A cysteine, its sulfur-bearing side chain next door to a phenylalanine, sits on a helix in the site we are studying. The target is an N-glycosylase/DNA lyase from Neoptera, a group of winged insects, and the sequence may be just one domain of it.

The target: MVEKWFRLTCKREHLQLLGTLNGGQSFRWKFKEDDRSWIGVFSRHVWVLKQADDGISYQVYGSENGEEFYNNLLSDYFQLKLDLEQHFSEWSLKDPIFKEAANQFYGIRILKQDLVENIFSFICSSNNNISRITGMVEKLALLCGDKICEIDGCAYHAFPSVESLAKDNIENILKKEGFGYRAKYISESAKLIVKEGGNLWLDTLKKLPYEESKIKLMVLTGIGPKVADCICLMSLGHLQSIPVDTHVYQIARKFYMPNLPKRKTVTAKIYKEIGDYFRELYGPLAGWAHTVLFCADLKKFQNDENKQLT

The starting design, a 63-residue minibinder: DDDDDYSAYYLMMRAYFAVFAVMKANPKIEDEAIKLFQKFKENGGSKEDLKKLKKELKELLKR

The predicted pose of the binder on its target:
């Protein structure tokens, strides 16, 4: 059946699908080179998105609603109500290094993701590459999630409920599907959430302040401090969260915090100090600023052997 | 800690920044730059893949 095309109006500078949907946040989006569209699943709908000059053209499957309803779902998912231009201007006045990073880049949004999907996607992400993470997340949906529809002979599934992931033998099924040690982490974490109240546990987590949310997440098998901060940032709305890895530590030490010790690993004390520093510098949306700062190419502040962009 | 070099999140975004810079410099090669970006993801998106991507983008921009 020919599906109706809807339109979400926004400036290209505010939303670029290529930078926002390519993974690292959500692993549920696939790019189709033949027509340059994105197909993915959120909010129990299947979405086909195309970048246009004045916004996003899209089709949606999974319910019968009007354009305003679907525009609100997309706007919430991309967090389009956040005025990034104002925040970028404020951060640029405070930080010349951020100003340089921001000149290179705009239009990447932090997605507002489903909490269950975000938890289990990021359990898959530890010590893993994008291609494998994407395959594992799609297998969870295929094996344990509800079917939404078929498009061109391909079935699309919602991300599984925590109850589905908590069923007996899920660990064995996932081991056979190549999840390795992550099969146990997924099964144990899902079972713990169900044991502690299922949706009640999840609803409580959504209402906690940042530090308490982080502590509560870390009781789940396979969730350490960095993964907990990713989940806080990407599904719990704690936009001050700063996930710290080796790259973040190196940039922080080199350009902001020269008194940090040289170490091969980031200690818990160093991890906290870095996060607190940038929260003080950038304020309540520090997590958004960190995406720009730590992911941009800061060639004038890095090793000259890599000056590939002049 | 879990990746003493880089997380998948930061590697993906750094790859995008490299691609975006090339597309801004020469819009005529946008399709080729996007193909290289998707190849980076399909190959696994590792630190080595990022190095290869940056090299390929530099050569593409010279054409």
């Amino acid at each position: 059946m020919v599906e109706k095309w809807f339109r979400l109006t926004c400036k290209r500078e505010h939303l670029q699908l290529l930078g926002t949907l390519n993974g690292g946040q959500s692993f549920r989006w696939k790019f189709k080179e033949d027509d340059r569209s994105w197909i993915g699943v959120f909010s129990r709908h299947v979405w086909v998105l195309k970048q246009a000059d004045d916004g996003i053209s899209y089709q949606v499957y999974g319910s019968e609603n009007g354009e305003e309803f679907y525009n609100n779902l997309l706007s919430d998912y991309f967090q389009l109500k956040l005025d990034l231009e104002q925040h970028f201007s404020e951060w640029s006045l405070k930080d010349p290094i951020f100003k340089e990073a921001a000149n290179q880049f705009y239009g990447i949004r932090i997605l507002k993701q489903d909490l269950v999907e975000n938890i289990f996607s990021f359990i898959c992400s530890s010590n893993n590459n994008i291609s494998r993470i994407t395959g594992m997340v799609e297998k969870l949906a295929l094996l344990c999630g509800d079917k939404i529809c078929e498009i061109d002979g391909c079935a699309y599934h919602a991300f599984p409920s925590v109850e589905s992931l908590a069923k007996d033998n899920i660990e064995n099924i996932l081991k056979k599907e190549g999840f390795g040690y992550r099969a146990k982490y997924i099964s144990e974490s899902a079972k713990l959430i169900v044991k502690e109240g299922g949706n009640l546990w999840l609803d409580t987590l959504k209402k906690l302040p940042y530090e308490e949310s982080k502590i509560k997440l870390m009781v789940l098998t396979g969730i350490g401090p960095k993964v907990a901060d990713c989940i806080c940032l990407m599904s719990l709305g704690h936009l001050q969260s700063i996930p710290v890895d080796t790259h973040v530590y190196q940039i922080a030490r080199k350009f902001y915090m020269p008194n940090l010790p040289k170490r091969k690993t980031v200690t818990a004390k160093i991890y906290k100090e870095i996060g607190d520093y940038f929260r003080e510098l950038y304020g309540p949306l520090a997590g958004w600023a960190h995406t720009v700062l730590f992911c941009a190419d800061l060639k004038k502040f890095q090793n000259d052997e890599n000056k590939q962009l002049t | 800690d879990d990746d003493d070099d880089y997380s998948a999140y930061y590697l993906m975004m750094r790859a995008y920044f490299a691609v975006f810079a090339v597309m801004k410099a020469n819009p005529k090669i946008e399709d080729e730059a996007i193909k290289l970006f998707q190849k980076f993801k399909e190959n696994g998106g590792s630190k080595e893949d990022l190095k290869k991507l940056k090299k390929e983008l530099k050569e593409l921009l010279k054409r």

Every structure and outcome here is computed, and none is measured.

The binder's first helix lies against that cysteine, Cys295, while its second meets the target's Leu18, Phe31 and Arg36. Swaps are always in the binder, and each design is compared with the reference, the best so far.

We need a binder at least as good as the reference. Does K41Y clear that bar?

Result: No, it is predicted to fall short. In the second helix, tyrosine keeps the lysine's contact with target Ile130 and adds a hydrogen bond to Thr134, but the binder's Gln38 loses target Phe31. Perhaps a flexible chain fits here better than a rigid ring.

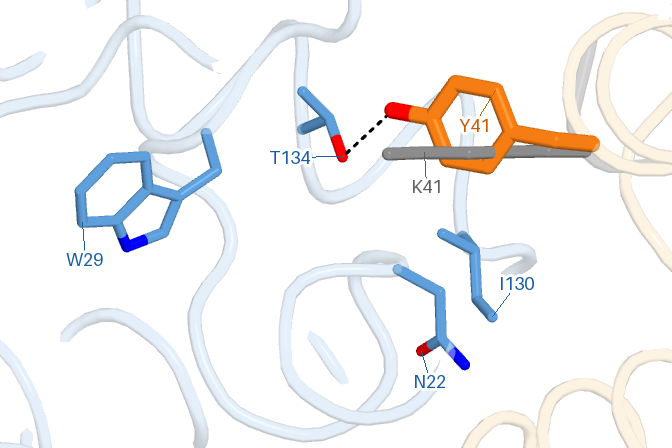
K41Y near target Ile130 and Thr134, with the old side chain gray, the new one orange and target residues blue. The close-ups each come from a single predicted structure, whose polar contacts are dashed; only those that persist from model to model count as bonds in the text.

A quick check on R14M/F20Q: gain, loss, or wash?

Result: A predicted gain, and this design becomes the reference. Both swaps are in the first helix. Arg14 only grazes target His247 and Cys295, and methionine grazes the cysteine. Position 20 gives up target Tyr106 for a faint contact with Gln16. These contacts do not explain the gain.

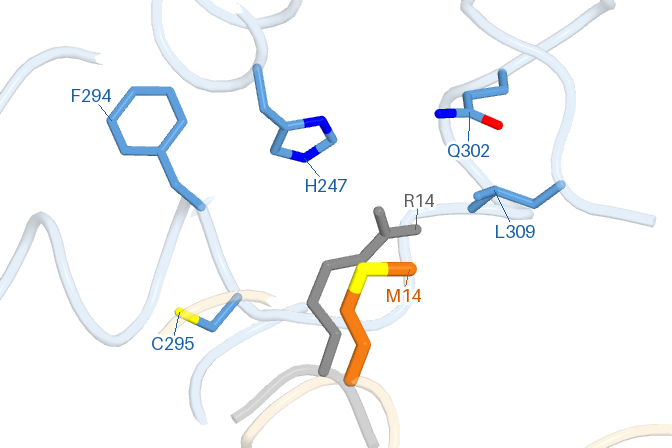
R14M with target His247, Phe294 and Cys295.

If Y9A/M13D/K51R were the only difference from the reference, would binding remain the same?

Result: No, predicted binding drops sharply, and the binder cannot be placed reliably. In the reference, the first helix sets Tyr9 against target Gly24, Gln25, Thr291 and Cys295, and Met13 against Ile108 and Cys295. Lys51, in the third helix, makes no lasting contact. Removing a ring and putting a charge against nonpolar groups are both plausible causes.

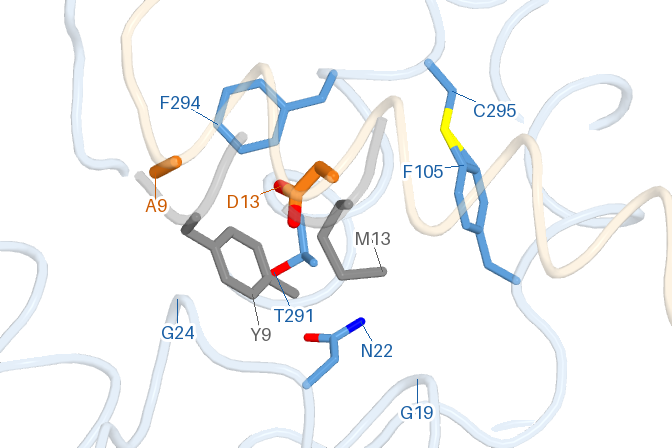
M13D and Y9A with target Gly24, Thr291 and Cys295.

What verdict would you give Y10W/F17H/K35P?

Result: Unfavourable; predicted binding goes down. Tryptophan reaches more of the target, including Val248 and His290, and trades Tyr10's hydrogen bond to His247 for one to Asp245. His17 hydrogen-bonds to target Gln104 but lets go of Ile108 and Cys295. Position 35 loses a faint contact with target Glu33, and proline may strain the second helix.

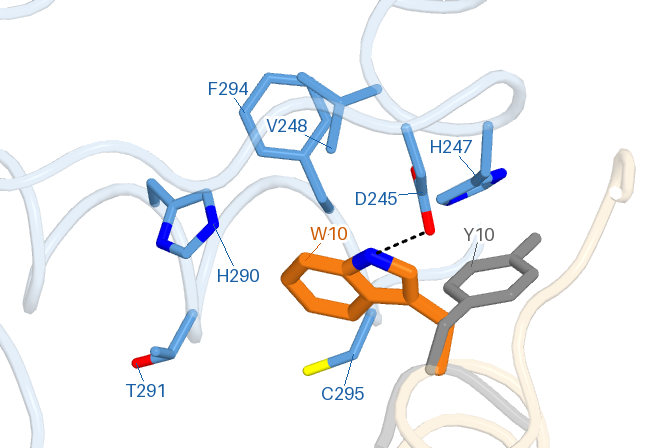
Y10W with target Asp245, His247, Val248 and His290.

Would Y6K/Q20I/D31E bind the target any differently from the reference?

Result: Yes, more weakly in the prediction. Lys6, in the opening loop, still rests against target His247, and Ile20 reaches Tyr106. Glu31, however, loses the salt bridge that aspartate makes with target Arg36. The longer side chain may put the same charge in a poorer spot.

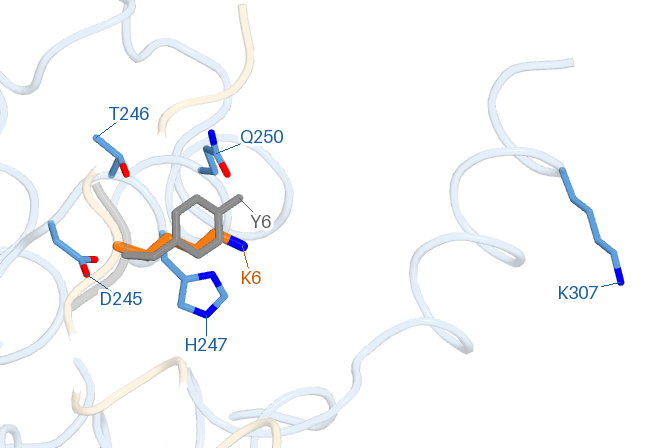
Y6K with target Thr246, His247 and Gln250.

Does Y9Q/E30I/K54E disrupt association with the target?

Result: Yes, predicted association weakens, and the binder shifts. Of the tyrosine's target partners, Gln9 keeps only Gly24. Uncharged Ile30 forfeits a salt bridge to target Arg36, while the previously idle position 54 meets Phe301. Either loss could matter.

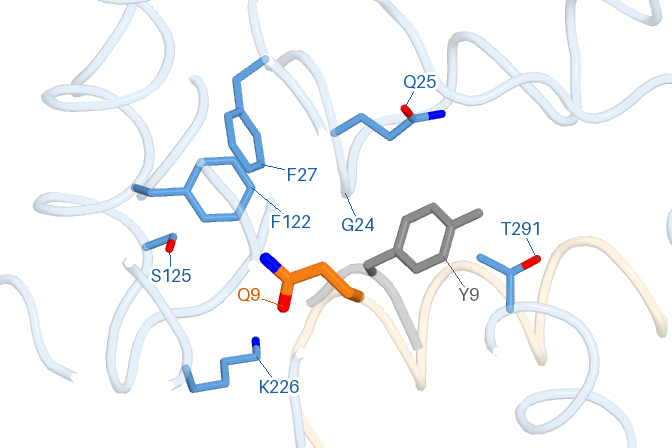
Y9Q with target Gly24, Gln25 and Thr291.

Does Y16A/Q38S at least match the reference?

Result: No, it is predicted to fall short. Tyr16, in the first helix, covers target Leu18, Gly19 and Ile108, whereas alanine only brushes the last two. Ser38 exchanges contact with target Phe31 for a hydrogen bond to Glu33. Both swaps uncover nonpolar surface, a likely cost.

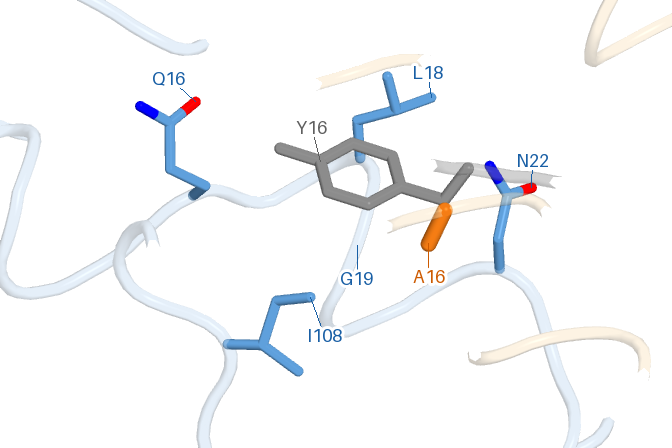
Y16A with target Leu18, Gly19 and Ile108.

F17A/G44F: gain, loss, or wash?

Result: A predicted loss, with the binder repositioned. Phe17 touches target Gln104, Phe105, Ile108 and Cys295; alanine retains only Phe105. In a binder loop, Phe44 meets target Asn129 but loses the glycine's backbone hydrogen bond with Ile130. Glycine may permit a backbone shape that phenylalanine resists.

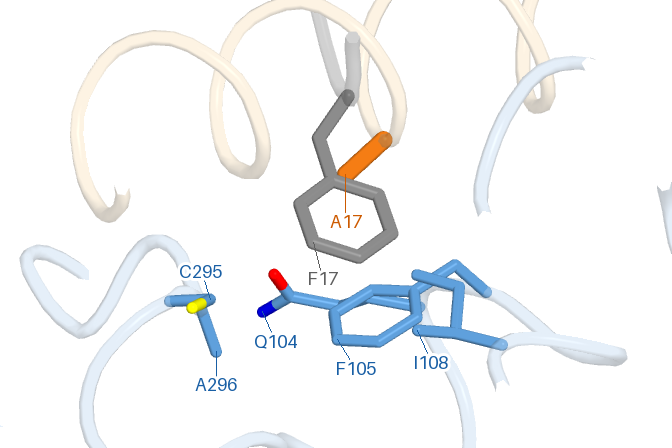
F17A with target Phe105, Ile108 and Cys295.

With F17A/A21R/F37L as the only difference, would binding remain the same?

Result: No, it is predicted to increase, giving a new reference. Ala17 again touches only target Phe105. Position 21 has no lasting contact before or after, and Leu37 keeps target Leu18 while losing Asn22. As in the previous design, the binder's Tyr10 gains target Asp245, Val248 and a hydrogen bond to His290. Since F17A appears in both, its companions seem to decide the outcome.

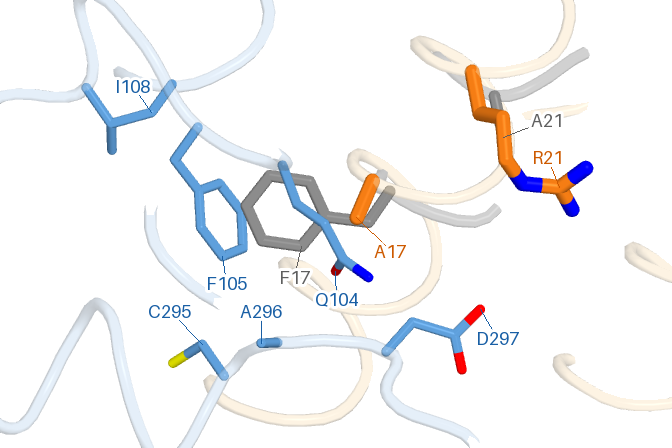
F17A and A21R with target Gln104, Phe105 and Asp297.

What is your verdict on Y9F?

Result: Favourable; predicted binding goes up, and the swap joins the reference. Without its hydroxyl, the ring stays against target Gly24, Gln25 and Thr291 and exchanges Cys295 for Met234. Elsewhere, the binder's Arg21 gains a hydrogen bond to target Gln104, though Lys54 loses a salt bridge to Asp297. A wholly nonpolar ring probably suits the greasy methionine better.

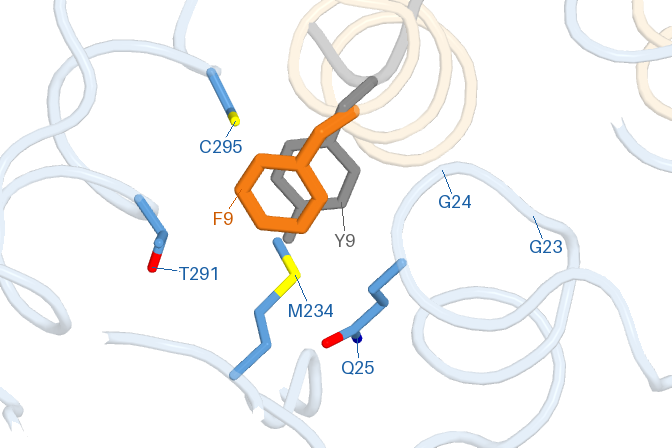
Y9F with target Gly24, Gln25, Met234 and Thr291.

Would D2P/Q38H bind any differently from the reference?

Result: Yes, it is expected to bind more weakly. Like glutamine, His38 hydrogen-bonds to target Asn22 and leans on Phe31. Proline, which has no backbone NH, loses Asp2's backbone hydrogen bond to target Thr246 and only skims Lys264. That may contribute, as may the loss of the binder's Arg21 bond to target Gln104.

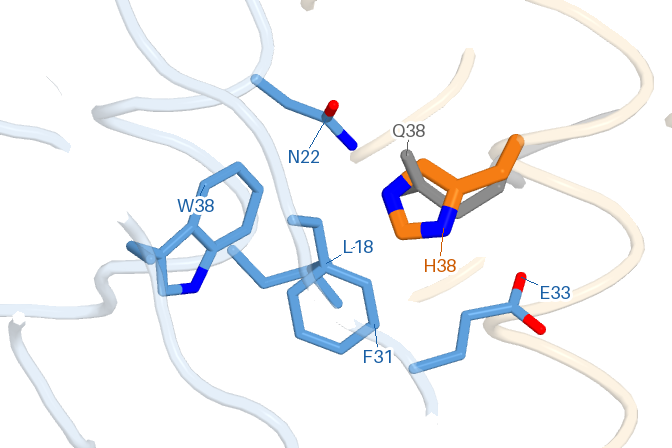
Q38H with target Asn22 and Phe31.

Does Y6F/Y16E disrupt association?

Result: Yes, and the predicted damage is large. Tyr6 lies against target Thr246 and His247 and hydrogen-bonds to Gln250. Phenylalanine cannot make that bond and ends up by Lys226, Cys230, Pro243 and Asp245. Glu16 keeps only target Gly19, and its charge is probably a poor match for Leu18 and Ile108.

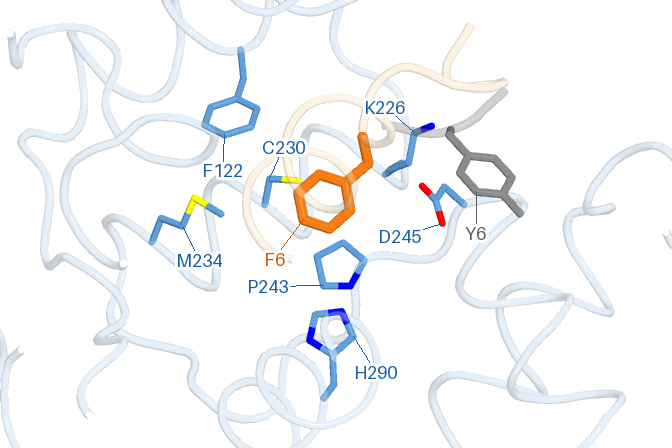
Y6F with target Lys226, Pro243 and Asp245, the old binder overlaid on the new pose.

Is F9V/Y10F at least as good as the reference?

Result: No, it is predicted to fall far short. Val9 keeps target Gly24 and Met234 and finds Phe122, but loses Gln25 and Thr291. Phe10 stays in much the same pocket without the tyrosine's hydrogen bonds to target His290 and the Pro243 backbone. This hydroxyl may be valuable, though its effect cannot be separated from shrinking position 9.

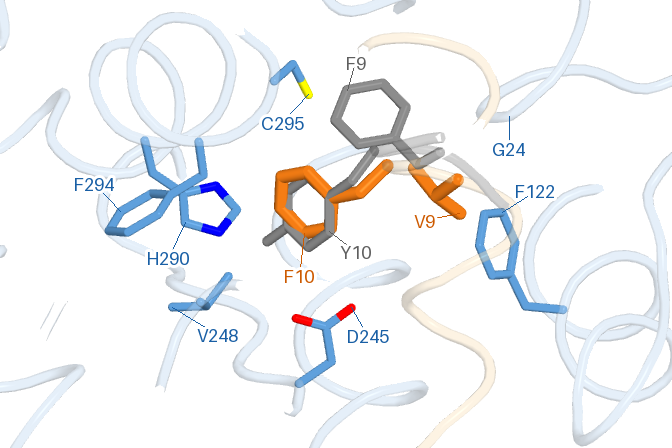
Y10F and F9V with target Gly24, Phe122, Asp245 and His290.

M12Y/A17F/G45V: gain, loss, or wash?

Result: A large predicted loss. In the first helix, Tyr12 hydrogen-bonds to target Asn22 and the Leu18 backbone but gives up the methionine's contact with Ile130. Phe17 regains target Ile108 and Cys295, while Val45 loses a faint loop contact with Ile130. Added bulk may unseat the helix, since binder Tyr6 and Tyr10 lose their bonds to target Gln250 and Pro243.

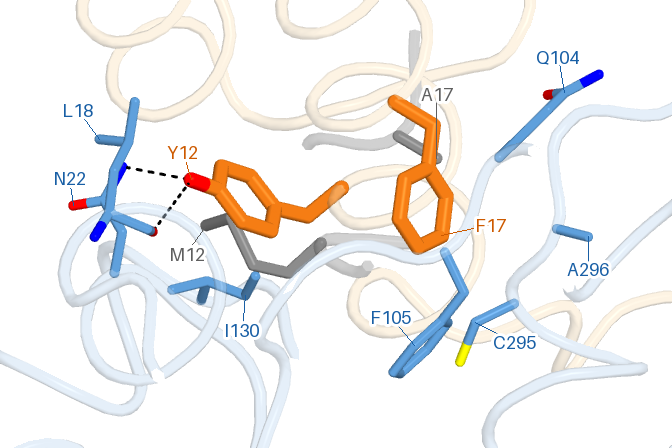
M12Y and A17F with target Leu18, Asn22, Phe105 and Ile130.

The best design therefore carries Y9F/R14M/F17A/F20Q/A21R/F37L. It is predicted to bind far better than the start, with a confidently modelled interface.

Its sequence: DDDDDYSAFYLMMMAYAAVQRVMKANPKIEDEAIKLLQKFKENGGSKEDLKKLKKELKELLKR

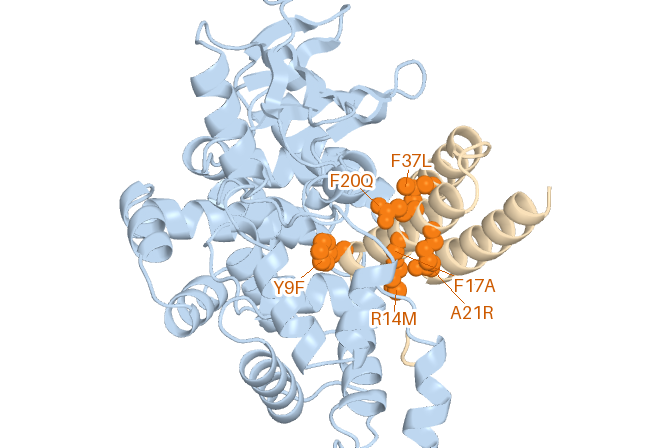
The final complex, with the target pale blue, the binder pale orange and side chains that differ from the start as orange spheres.

So what does this target want? The predictions favour a first helix with phenylalanine at 9, against target Met234 and Thr291, and tyrosine at 10, bonding to target His290 and Pro243. They favour large, uncharged side chains at 12, 13 and 16 to cover target Ile130, Cys295, Ile108 and Leu18, while alanine suffices at 17. Around this core, they favour Tyr6 reaching target Gln250, the acids Glu30 and Asp31 facing target Arg36, and a flexible Lys41 beside target Ile130.

Only the swaps at 9 and 41 are tested alone, so the rest is less certain. With that caution, the predictions argue against charges at 13 or 16, small or polar replacements at 9, bulk at glycines 44 and 45, and assuming that an extra hydrogen bond makes a better binder.